The target was an Arm DNA-binding domain-containing protein from Mucilaginibacter.

Target sequence: MIEKSFGYFFFLKQTKNKCDDVRFIYLKITVNGKSNEISTKRKCEPSKWDARSGRVNGSNVATKELNRFLNVFAMQVYQAKRWLMENKKEVSAQALKEVMTGNYGKPRIIS

Starting nanobody, numbered sequentially along the chain: QVQLQESGGGLVQAGGSLRLSCAASERILRLMNIGWFRQGPGKEREFAAAISAVDGSTYYADSVKGRFTISRDNDKNTVYLQMNSLKPDDTAVYYCAAMFLLNSDKIREEENYFYWGQGTQVTVSS

Co-folded model of the target and the binder:
């Protein structure tokens, strides 16, 4: 039985047109060397971000709630992976993103 | 697989109260948005209520707002739907379902729920 590689981490995405002190938090998912990214739709000041842990430094209520959200968000990756496996579907970074964002199995429609 | 099981349904007189429970075989319900949907006789299934896994925000269909209350007990890995002031129009099979966090802007839409229970019958007599 061959174990497939699987990993993820949170990071702050570079912003192009903002002169601001906050950036969006993204999750990068890698499966067998191929990656995809999912926006958490949450923001963090770079000065508060601990890149090693993928979490926000601090102890105030807002920080604790954001880190709790990130913990739950990360657990959603494992649940999406389990859903794909239980339904005998291929596990890929793209499929995980589609499951987590509610777009799995939906045709791309560009009108 | 995650198994969702509804309970607490039954027959009740109009104006009465009933509490539905949705339990899971695994502790993942606290990680997912949970919704209740219902299907009345001859009708399409419709959204009734939902609770967010992250902040506990609650959402209700207009037809049940003020009468139904959704809550979560993380220690028991169970979600409850308290139904007060029941009307005959509330007669339906009630389903609990679970969805992933990123779809919270679509929490009312059943096509975004990936896990479903078998349903429990609620009958409100006049």
């Amino acid at each position: 039985m061959i174990e497939k590689s699987f990993g993820y981490f949170f990071f702050l995405k570079q912003t192009k047109n903002k002169c601001d002190d906050v950036r969006f938090i993204y999750l990068k998912i890698t499966v067998n060397g191929k990656s995809n990214e999912i926006s958490t739709k949450r923001k963090c000041e770079p000065s508060k971000w601990d890149a090693r842990s993928g979490r926000v430094n601090g102890s105030n209520v807002a920080t604790k709630e954001l880190n709790r959200f990130l913990n739950v968000f990360a657990m959603q990756v494992y649940q999406a992976k389990r859903w794909l496996m239980e339904n005998k579907k291929e596990v890929s970074a793209q499929a995980l993103k589609e499951v987590m964002t509610g777009n799995y199995g939906k045709p791309r429609i560009i009108s | 697989q995650v198994q969702l099981q509804e309970s607490g349904g039954g027959l009740v007189q109009a104006g009465g109260s009933l509490r539905l429970s949705c339990a899971a075989s695994e502790r993942i319900l606290r990680l997912m948005n949970i919704g209740w949907f219902r299907q009345g006789p001859g009708k399409e299934r419709e959204f009734a209520a939902a609770i967010s896994a992250v902040d506990g925000s609650t959402y209700y269909a207009d037809s049940v707002k003020g009468r139904f209350t959704i809550s979560r007990d993380n220690d028991k890995n169970t979600v409850y739907l308290q139904m007060n002031s029941l009307k005959p129009d509330d007669t339906a099979v009630y389903y609990c379902a679970a969805m992933f966090l990123l779809n919270s802007d679509k929490i009312r839409e059943e096509e975004n729920y990936f896990y479903w229970g078998q349903g429990t019958q609620v009958t409100v007599s006049s």

All structures were computer models, and the effects on binding were predicted from those models rather than measured.

The first mutant combined M32L in CDR1 with F114L in CDR3, and its predicted affinity was essentially unchanged. M32 had only grazed target Q76 and Q79, and leucine made no steady contact. L114 still lay against target W83 but no longer reached V99, while binder L102 picked up target T40. These small shifts may have offset one another. The starting design remained the reference.

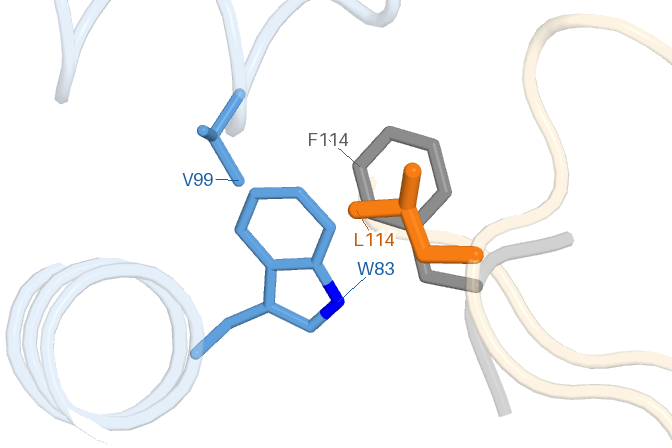
F114L is shown beside target W83 and V99, with the old side chain in gray, the new one in orange and target residues in blue. Each close-up shows one of several predicted models, with close polar atoms joined by dashes; a bond that most other predictions lack is treated as absent in the text.

The CDR3 mutant F100V, L102V, N103L ranked worse. In the reference, F100 rested on target Q76, Q79, A80, V99 and M100, L102 met F73, M100 and T101, and N103 hydrogen-bonded to the backbone of G102. The mutant could not be placed reliably on the target. Shrinking two hydrophobic side chains while removing a polar one may have left the loop too little to hold with.

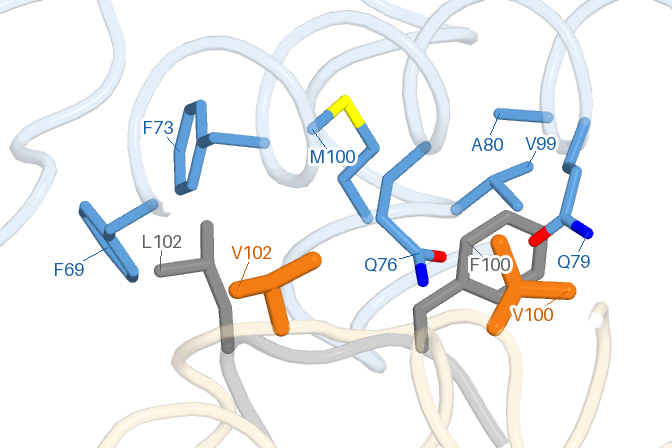
F100V and L102V are shown with target F69, F73, Q76, Q79, A80, V99 and M100.

Pairing F100V with F114W also gave a poorer predicted binder. Its position on the target was uncertain, so it was unclear whether tryptophan could fit where F114 had met target W83 and V99. F100V was common to this mutant and the previous one, suggesting that valine was too short to replace the broadly engaged ring, although it was never tested alone.

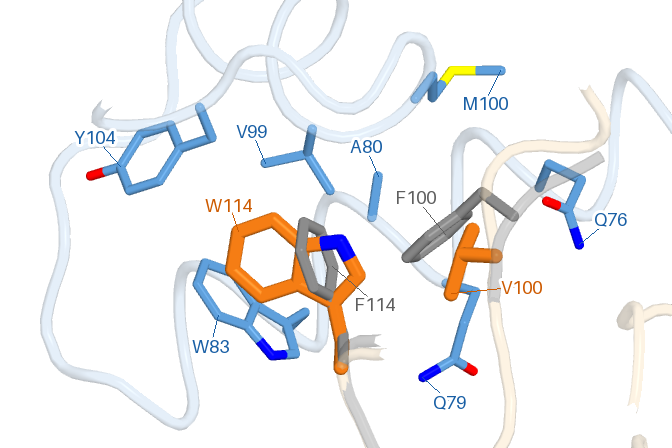
F100V and F114W, laid onto the reference pose, are shown with target Q76, A80, W83, V99 and M100.

With M32F and L102V, predicted affinity was far higher. F32 packed against helical target residues Q76 and Q79, which methionine had only brushed. V102 kept target F73 and T101, traded M100 for I38 and formed a backbone hydrogen bond to K41, while binder D105 gained a salt bridge to that lysine. Binder F100 and Y115 lost their contacts with target Q79. The ring probably covered the helix better, and the shorter valine may have let CDR3 settle nearer K41, but their contributions could not be separated. This mutant became the reference.

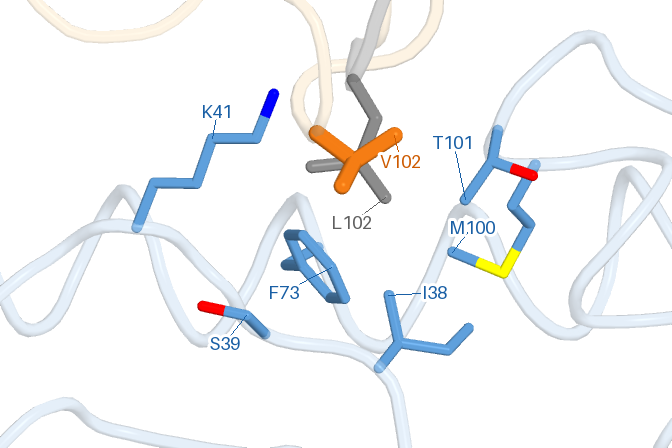
L102V is shown with target I38, S39, K41, F73, M100 and T101.

The mutant carrying L31V and F114H came out behind in the prediction. In CDR1, V31 retained target M75 and the backbone hydrogen bond to Q76 but fell short of V72 and Q79. H114 still met target W83 and V99, though with a more polar ring. Binder L101 also lost its backbone bond to target Q76. Thinner hydrophobic coverage was a plausible cause.

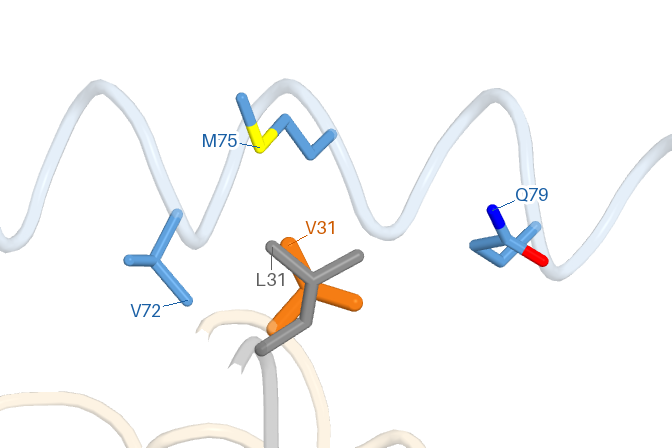
L31V is shown with target V72, M75 and Q79.

E26W, L101H and V102F together ranked far worse, and no dependable binding geometry emerged. E26W removed the CDR1 carboxylate that had paired with target R82. L101H put a polar ring where leucine had lain on target F69, V72, F73 and Q76, and V102F added bulk beside the backbone bond to K41. Any of these could have disrupted the fit.

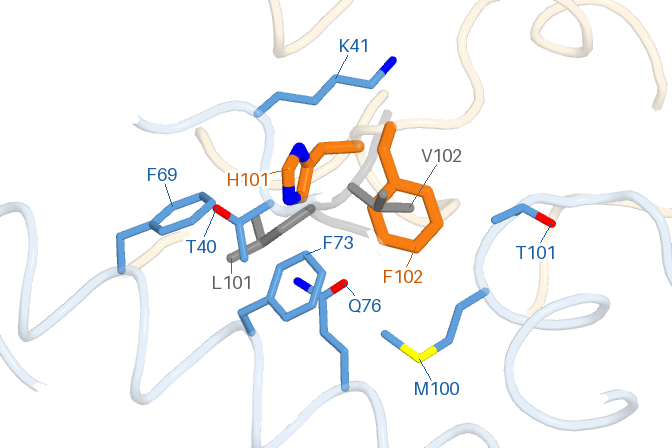
V102F and L101H are shown with target T40, K41, F69, F73, Q76, M100 and T101.

Predicted affinity was much lower for R30Y with V54L. R30 had made no lasting contact, and tyrosine only skimmed target M75. In CDR2, L54 stayed on target F69 but lacked valine's backbone hydrogen bond to R68. Binder L101 also lost target F73, and D105 no longer packed against K41, hinting that the disturbance extended into CDR3.

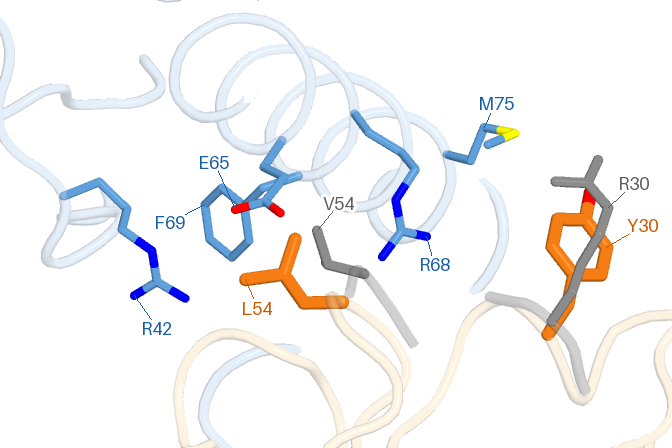
V54L and R30Y are shown with target R42, E65, R68, F69 and M75.

Combining F32M with V54L produced a far poorer predicted binder. The model gave no trustworthy pose, so the new contacts could not be read. Restoring methionine removed the ring that had covered target Q76 and Q79, which was consistent with a useful role for F32, but the accompanying change beside target F69 prevented a firm assignment.

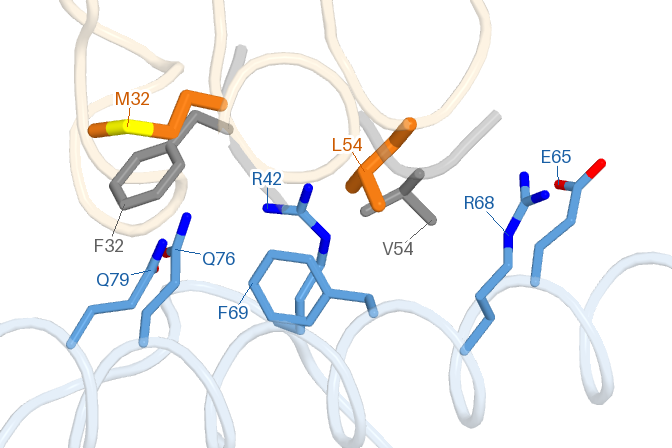
V54L and F32M are shown with target R42, E65, R68, F69, Q76 and Q79.

The V54S, L101Q mutant ranked below the reference. S54 made only marginal contact with target R42 and F69, and the backbone bond to R68 disappeared. Q101 kept target F69 and Q76 but let go of V72 and F73, while neighboring binder V102 lost its bond to target K41. Both mutations placed polar groups by the aromatic ring of F69, a surface that seemed better served by hydrocarbon side chains.

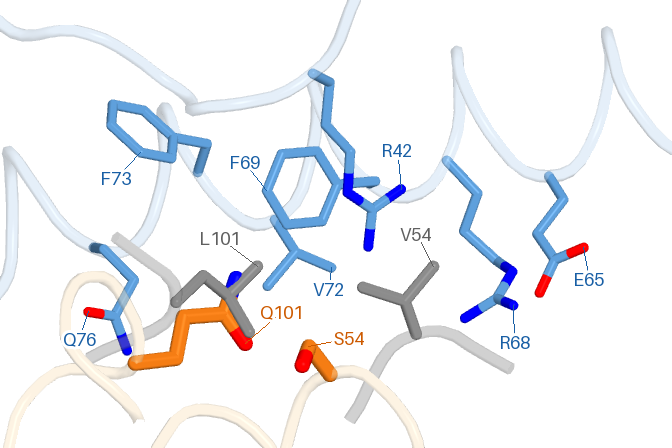
L101Q and V54S are shown with target R42, E65, R68, F69, V72, F73 and Q76.

E26D with L101F came out far behind in the prediction. Aspartate, one methylene shorter than glutamate, scarcely reached target R82, and the salt bridge was lost. F101 touched the same target residues as leucine, yet the backbone hydrogen bonds from binder position 101 to target Q76 and from binder V102 to target K41 both vanished. The larger ring may have pushed the loop out of hydrogen-bonding position.

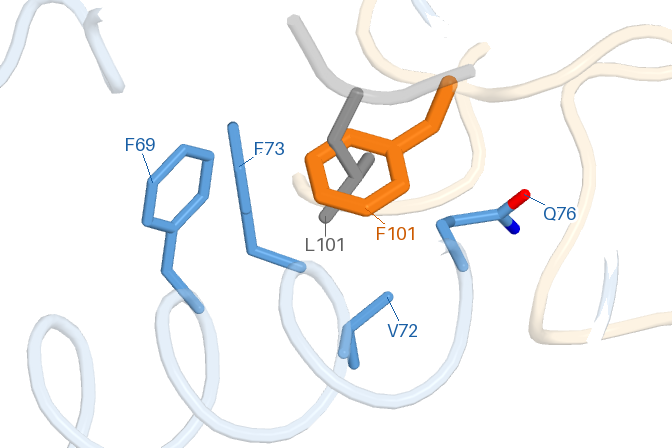
L101F is shown with target F69, V72, F73 and Q76.

L31F and Y115L lowered predicted affinity sharply. F31 kept target V72 and the backbone bond to Q76 but lost M75 and Q79, so greater size brought less coverage. In CDR3, L115 failed to maintain tyrosine's contact with target W83, and binder F114 slipped off target V99. The tryptophan appeared to favor an aromatic partner at position 115.

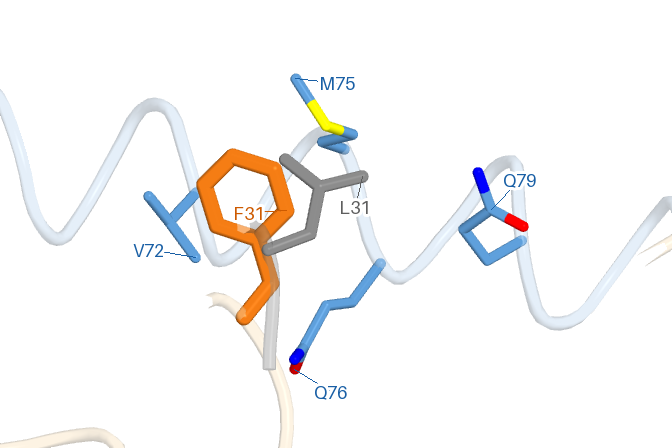
L31F is shown with target V72, M75, Q76 and Q79.

The triple mutant F100S, L101W, V102A ranked far worse and could not be modelled in a convincing pose. These consecutive CDR3 positions had covered a largely hydrophobic target surface that included F69, F73, V99 and M100. Serine and alanine offered little to bury there, while tryptophan was probably too bulky for the space leucine had filled.

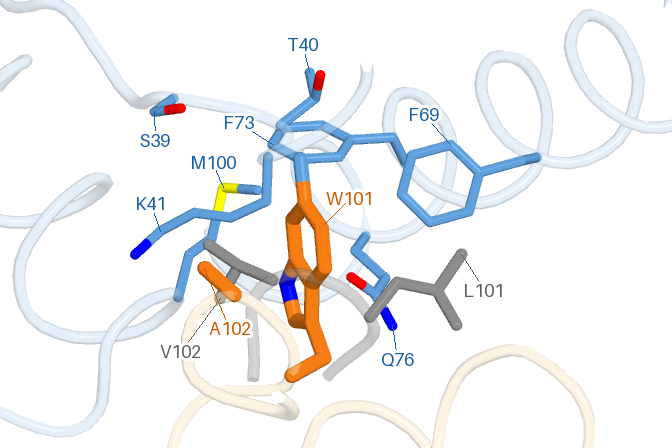
L101W and V102A are shown with target S39, T40, K41, F69, F73, Q76 and M100.

N103Y with Y115R was a much poorer predicted binder. Y103 leaned on target K41 and T101 in place of asparagine's hydrogen bond to the T101 backbone. R115 formed a salt bridge with target E86 but abandoned W83, and binder F114 lost target V99. The new charge pair apparently did not repay the lost hydrogen bond and packing.

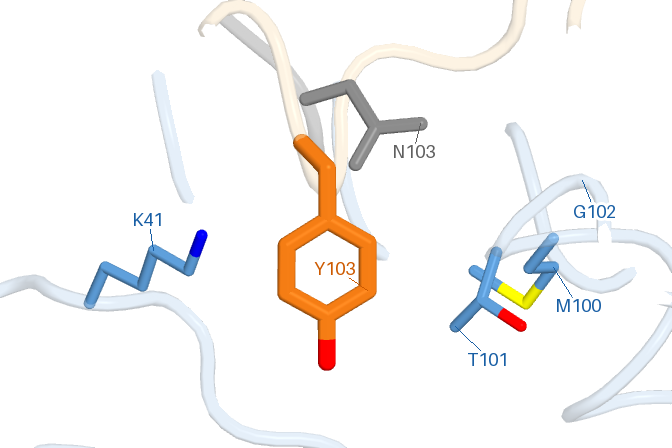
N103Y is shown with target K41, M100, T101 and G102.

For R30S, L31G and V54L, predicted affinity was again far lower. Position 30 made no stable contact before or after. G31 preserved the backbone bond to target Q76 but had no side chain to cover V72, M75 and Q79. L54 met target R42 and F69 without bonding to R68, and binder Y115 left target W83. The loss of the L31 side chain was a likely contributor.

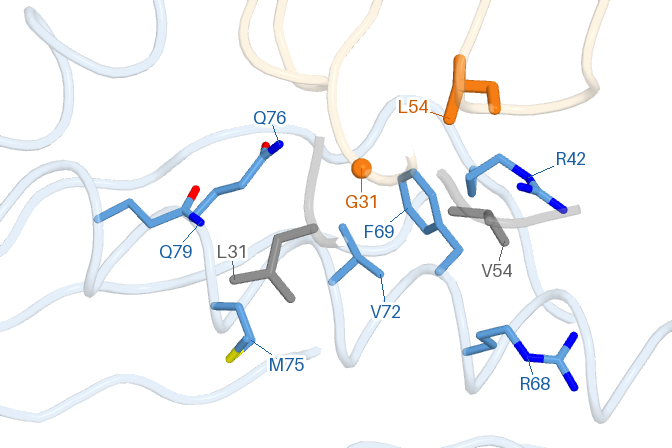
L31G and V54L are shown with target R42, R68, F69, V72, M75, Q76 and Q79.

V54P together with N112K ranked better. P54 packed against target R68 as well as F69, although the backbone bond to R68 was gone. An unfavorable approach between binder D55 and target E65 also disappeared, but it had done so in several poorer mutants too. CDR3 position 112 had no steady target contact as either residue. Proline may have helped by stiffening CDR2, though an indirect effect of the lysine could not be excluded. Both mutations were carried into the new reference.

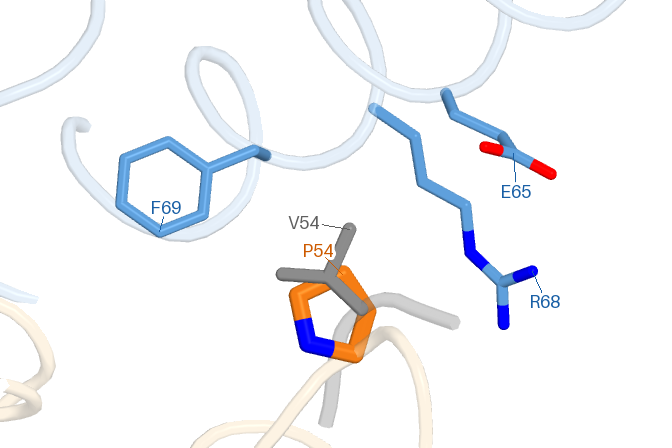
V54P is shown with target E65, R68 and F69.

The I28T, F114H mutant fell far behind in the prediction. CDR1 position 28 lay at the margin of target Q79 before and after. H114 kept target W83 and V99 and added a hydrogen bond to the V99 backbone, while binder P54 lost target R68. The contacts did not readily explain so large a drop, though burying a polar ring may have carried a cost.

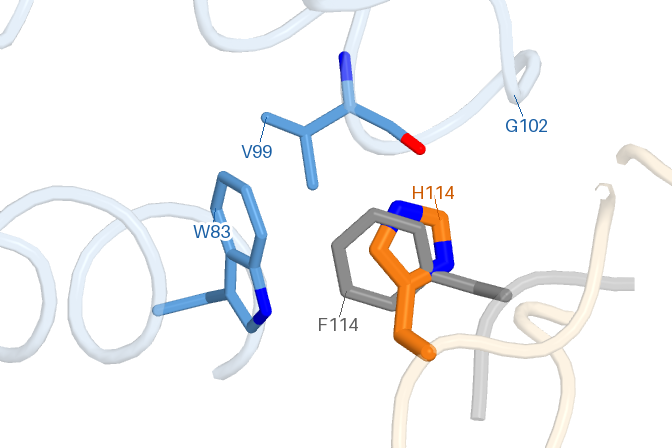
F114H is shown with target W83, V99 and G102.

L101Q, E111S and F114H gave a far lower predicted affinity. New hydrogen bonds joined Q101 to the backbone of target F69, S111 to target K106 and H114 to the backbone of target V99. However, Q101 lost target F73, H114 lost W83, and binder V102 lost I38 and T101. Polar bonds, which must compete with water, seemed a poor exchange for this packing.

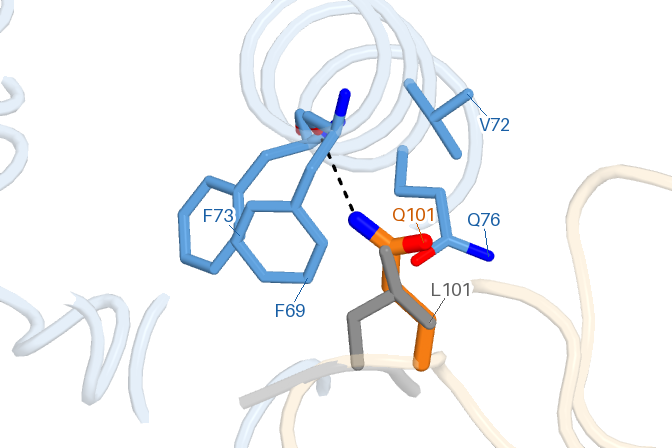
L101Q is shown with target F69, V72, F73 and Q76.

The mutant with P54L, M99L and L101I came out ahead in the prediction. I101 preserved leucine's contacts with target F69, V72, F73 and Q76, including the backbone bond. L54 kept only target F69, and L99 gave up a faint contact with Q76. Binder V102 moved from target I38 and T101 to T40, and N103 gained a hydrogen bond to K41, although binder K106 came near that like-charged residue. A subtle reshaping of CDR3 may have been responsible. L54 had previously appeared only in poorer mutants, so its effect evidently could not be judged apart from its partners. This mutant replaced the reference.

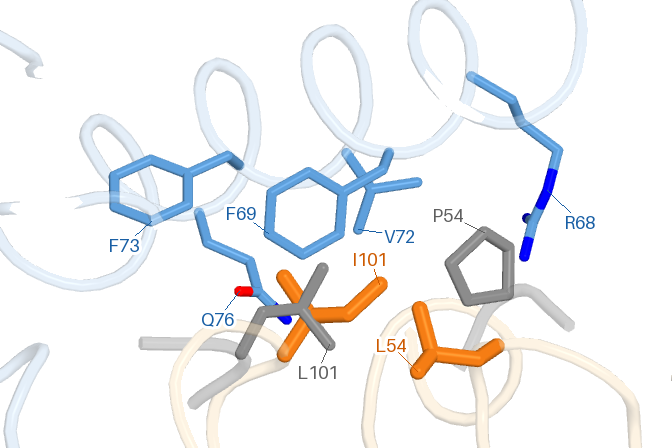
L101I and P54L are shown with target R68, F69, V72, F73 and Q76.

I101L, V102T and K112Q ranked far worse, with no reliable placement on the target. Leucine at 101 had been accommodated in earlier references, which cast more suspicion on the other mutations. T102 put a hydroxyl where valine had met target T40 and F73, and K112Q replaced a residue that had hydrogen-bonded to target N103. The reference was retained.

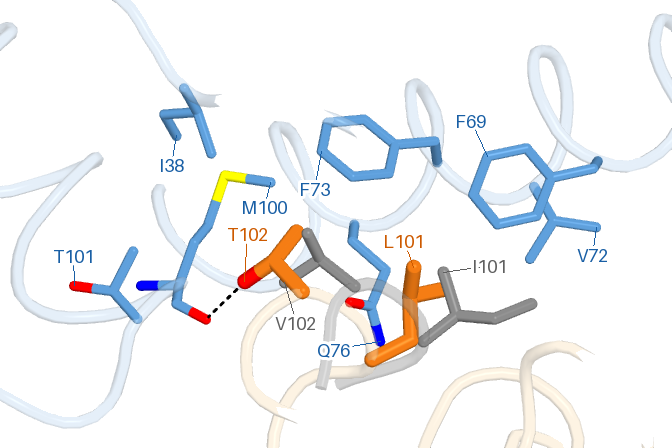
I101L and V102T are shown with target I38, F69, V72, F73, Q76, M100 and T101.

The best design carried M32F, V54L, M99L, L101I, L102V and N112K. It ranked far better than the starting nanobody, and its interface was predicted with confidence.

Final sequence: QVQLQESGGGLVQAGGSLRLSCAASERILRLFNIGWFRQGPGKEREFAAAISALDGSTYYADSVKGRFTISRDNDKNTVYLQMNSLKPDDTAVYYCAALFIVNSDKIREEEKYFYWGQGTQVTVSS

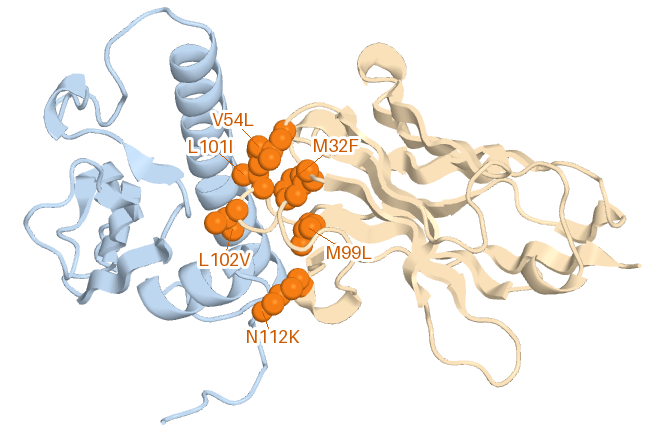
The final complex is shown with the target in pale blue, the binder in pale orange and side chains that differ from the start as orange spheres.

Overall, the predictions favored hydrophobic side chains of closely matched size along the target helix that includes F69 to W83. In CDR3, this meant phenylalanine at 100, isoleucine or leucine at 101 and a compact valine at 102, with backbone bonds to target Q76 and K41 intact. Binder L31 and F32 covered the middle of the helix, a nonpolar residue at 54 met target F69, and aromatic residues at 114 and 115 met target W83. Around this core, the favored designs paired binder E26 with target R82, and binder N103 and D105 with the region around target T101 and K41.

Because mutations were always tested in combination, each preference remained an inference. The predictions argued against shrinking binder positions 31 or 100, placing polar or aromatic residues at 101, putting histidine at 114, shortening E26, and giving up hydrophobic packing for an extra hydrogen bond or salt bridge.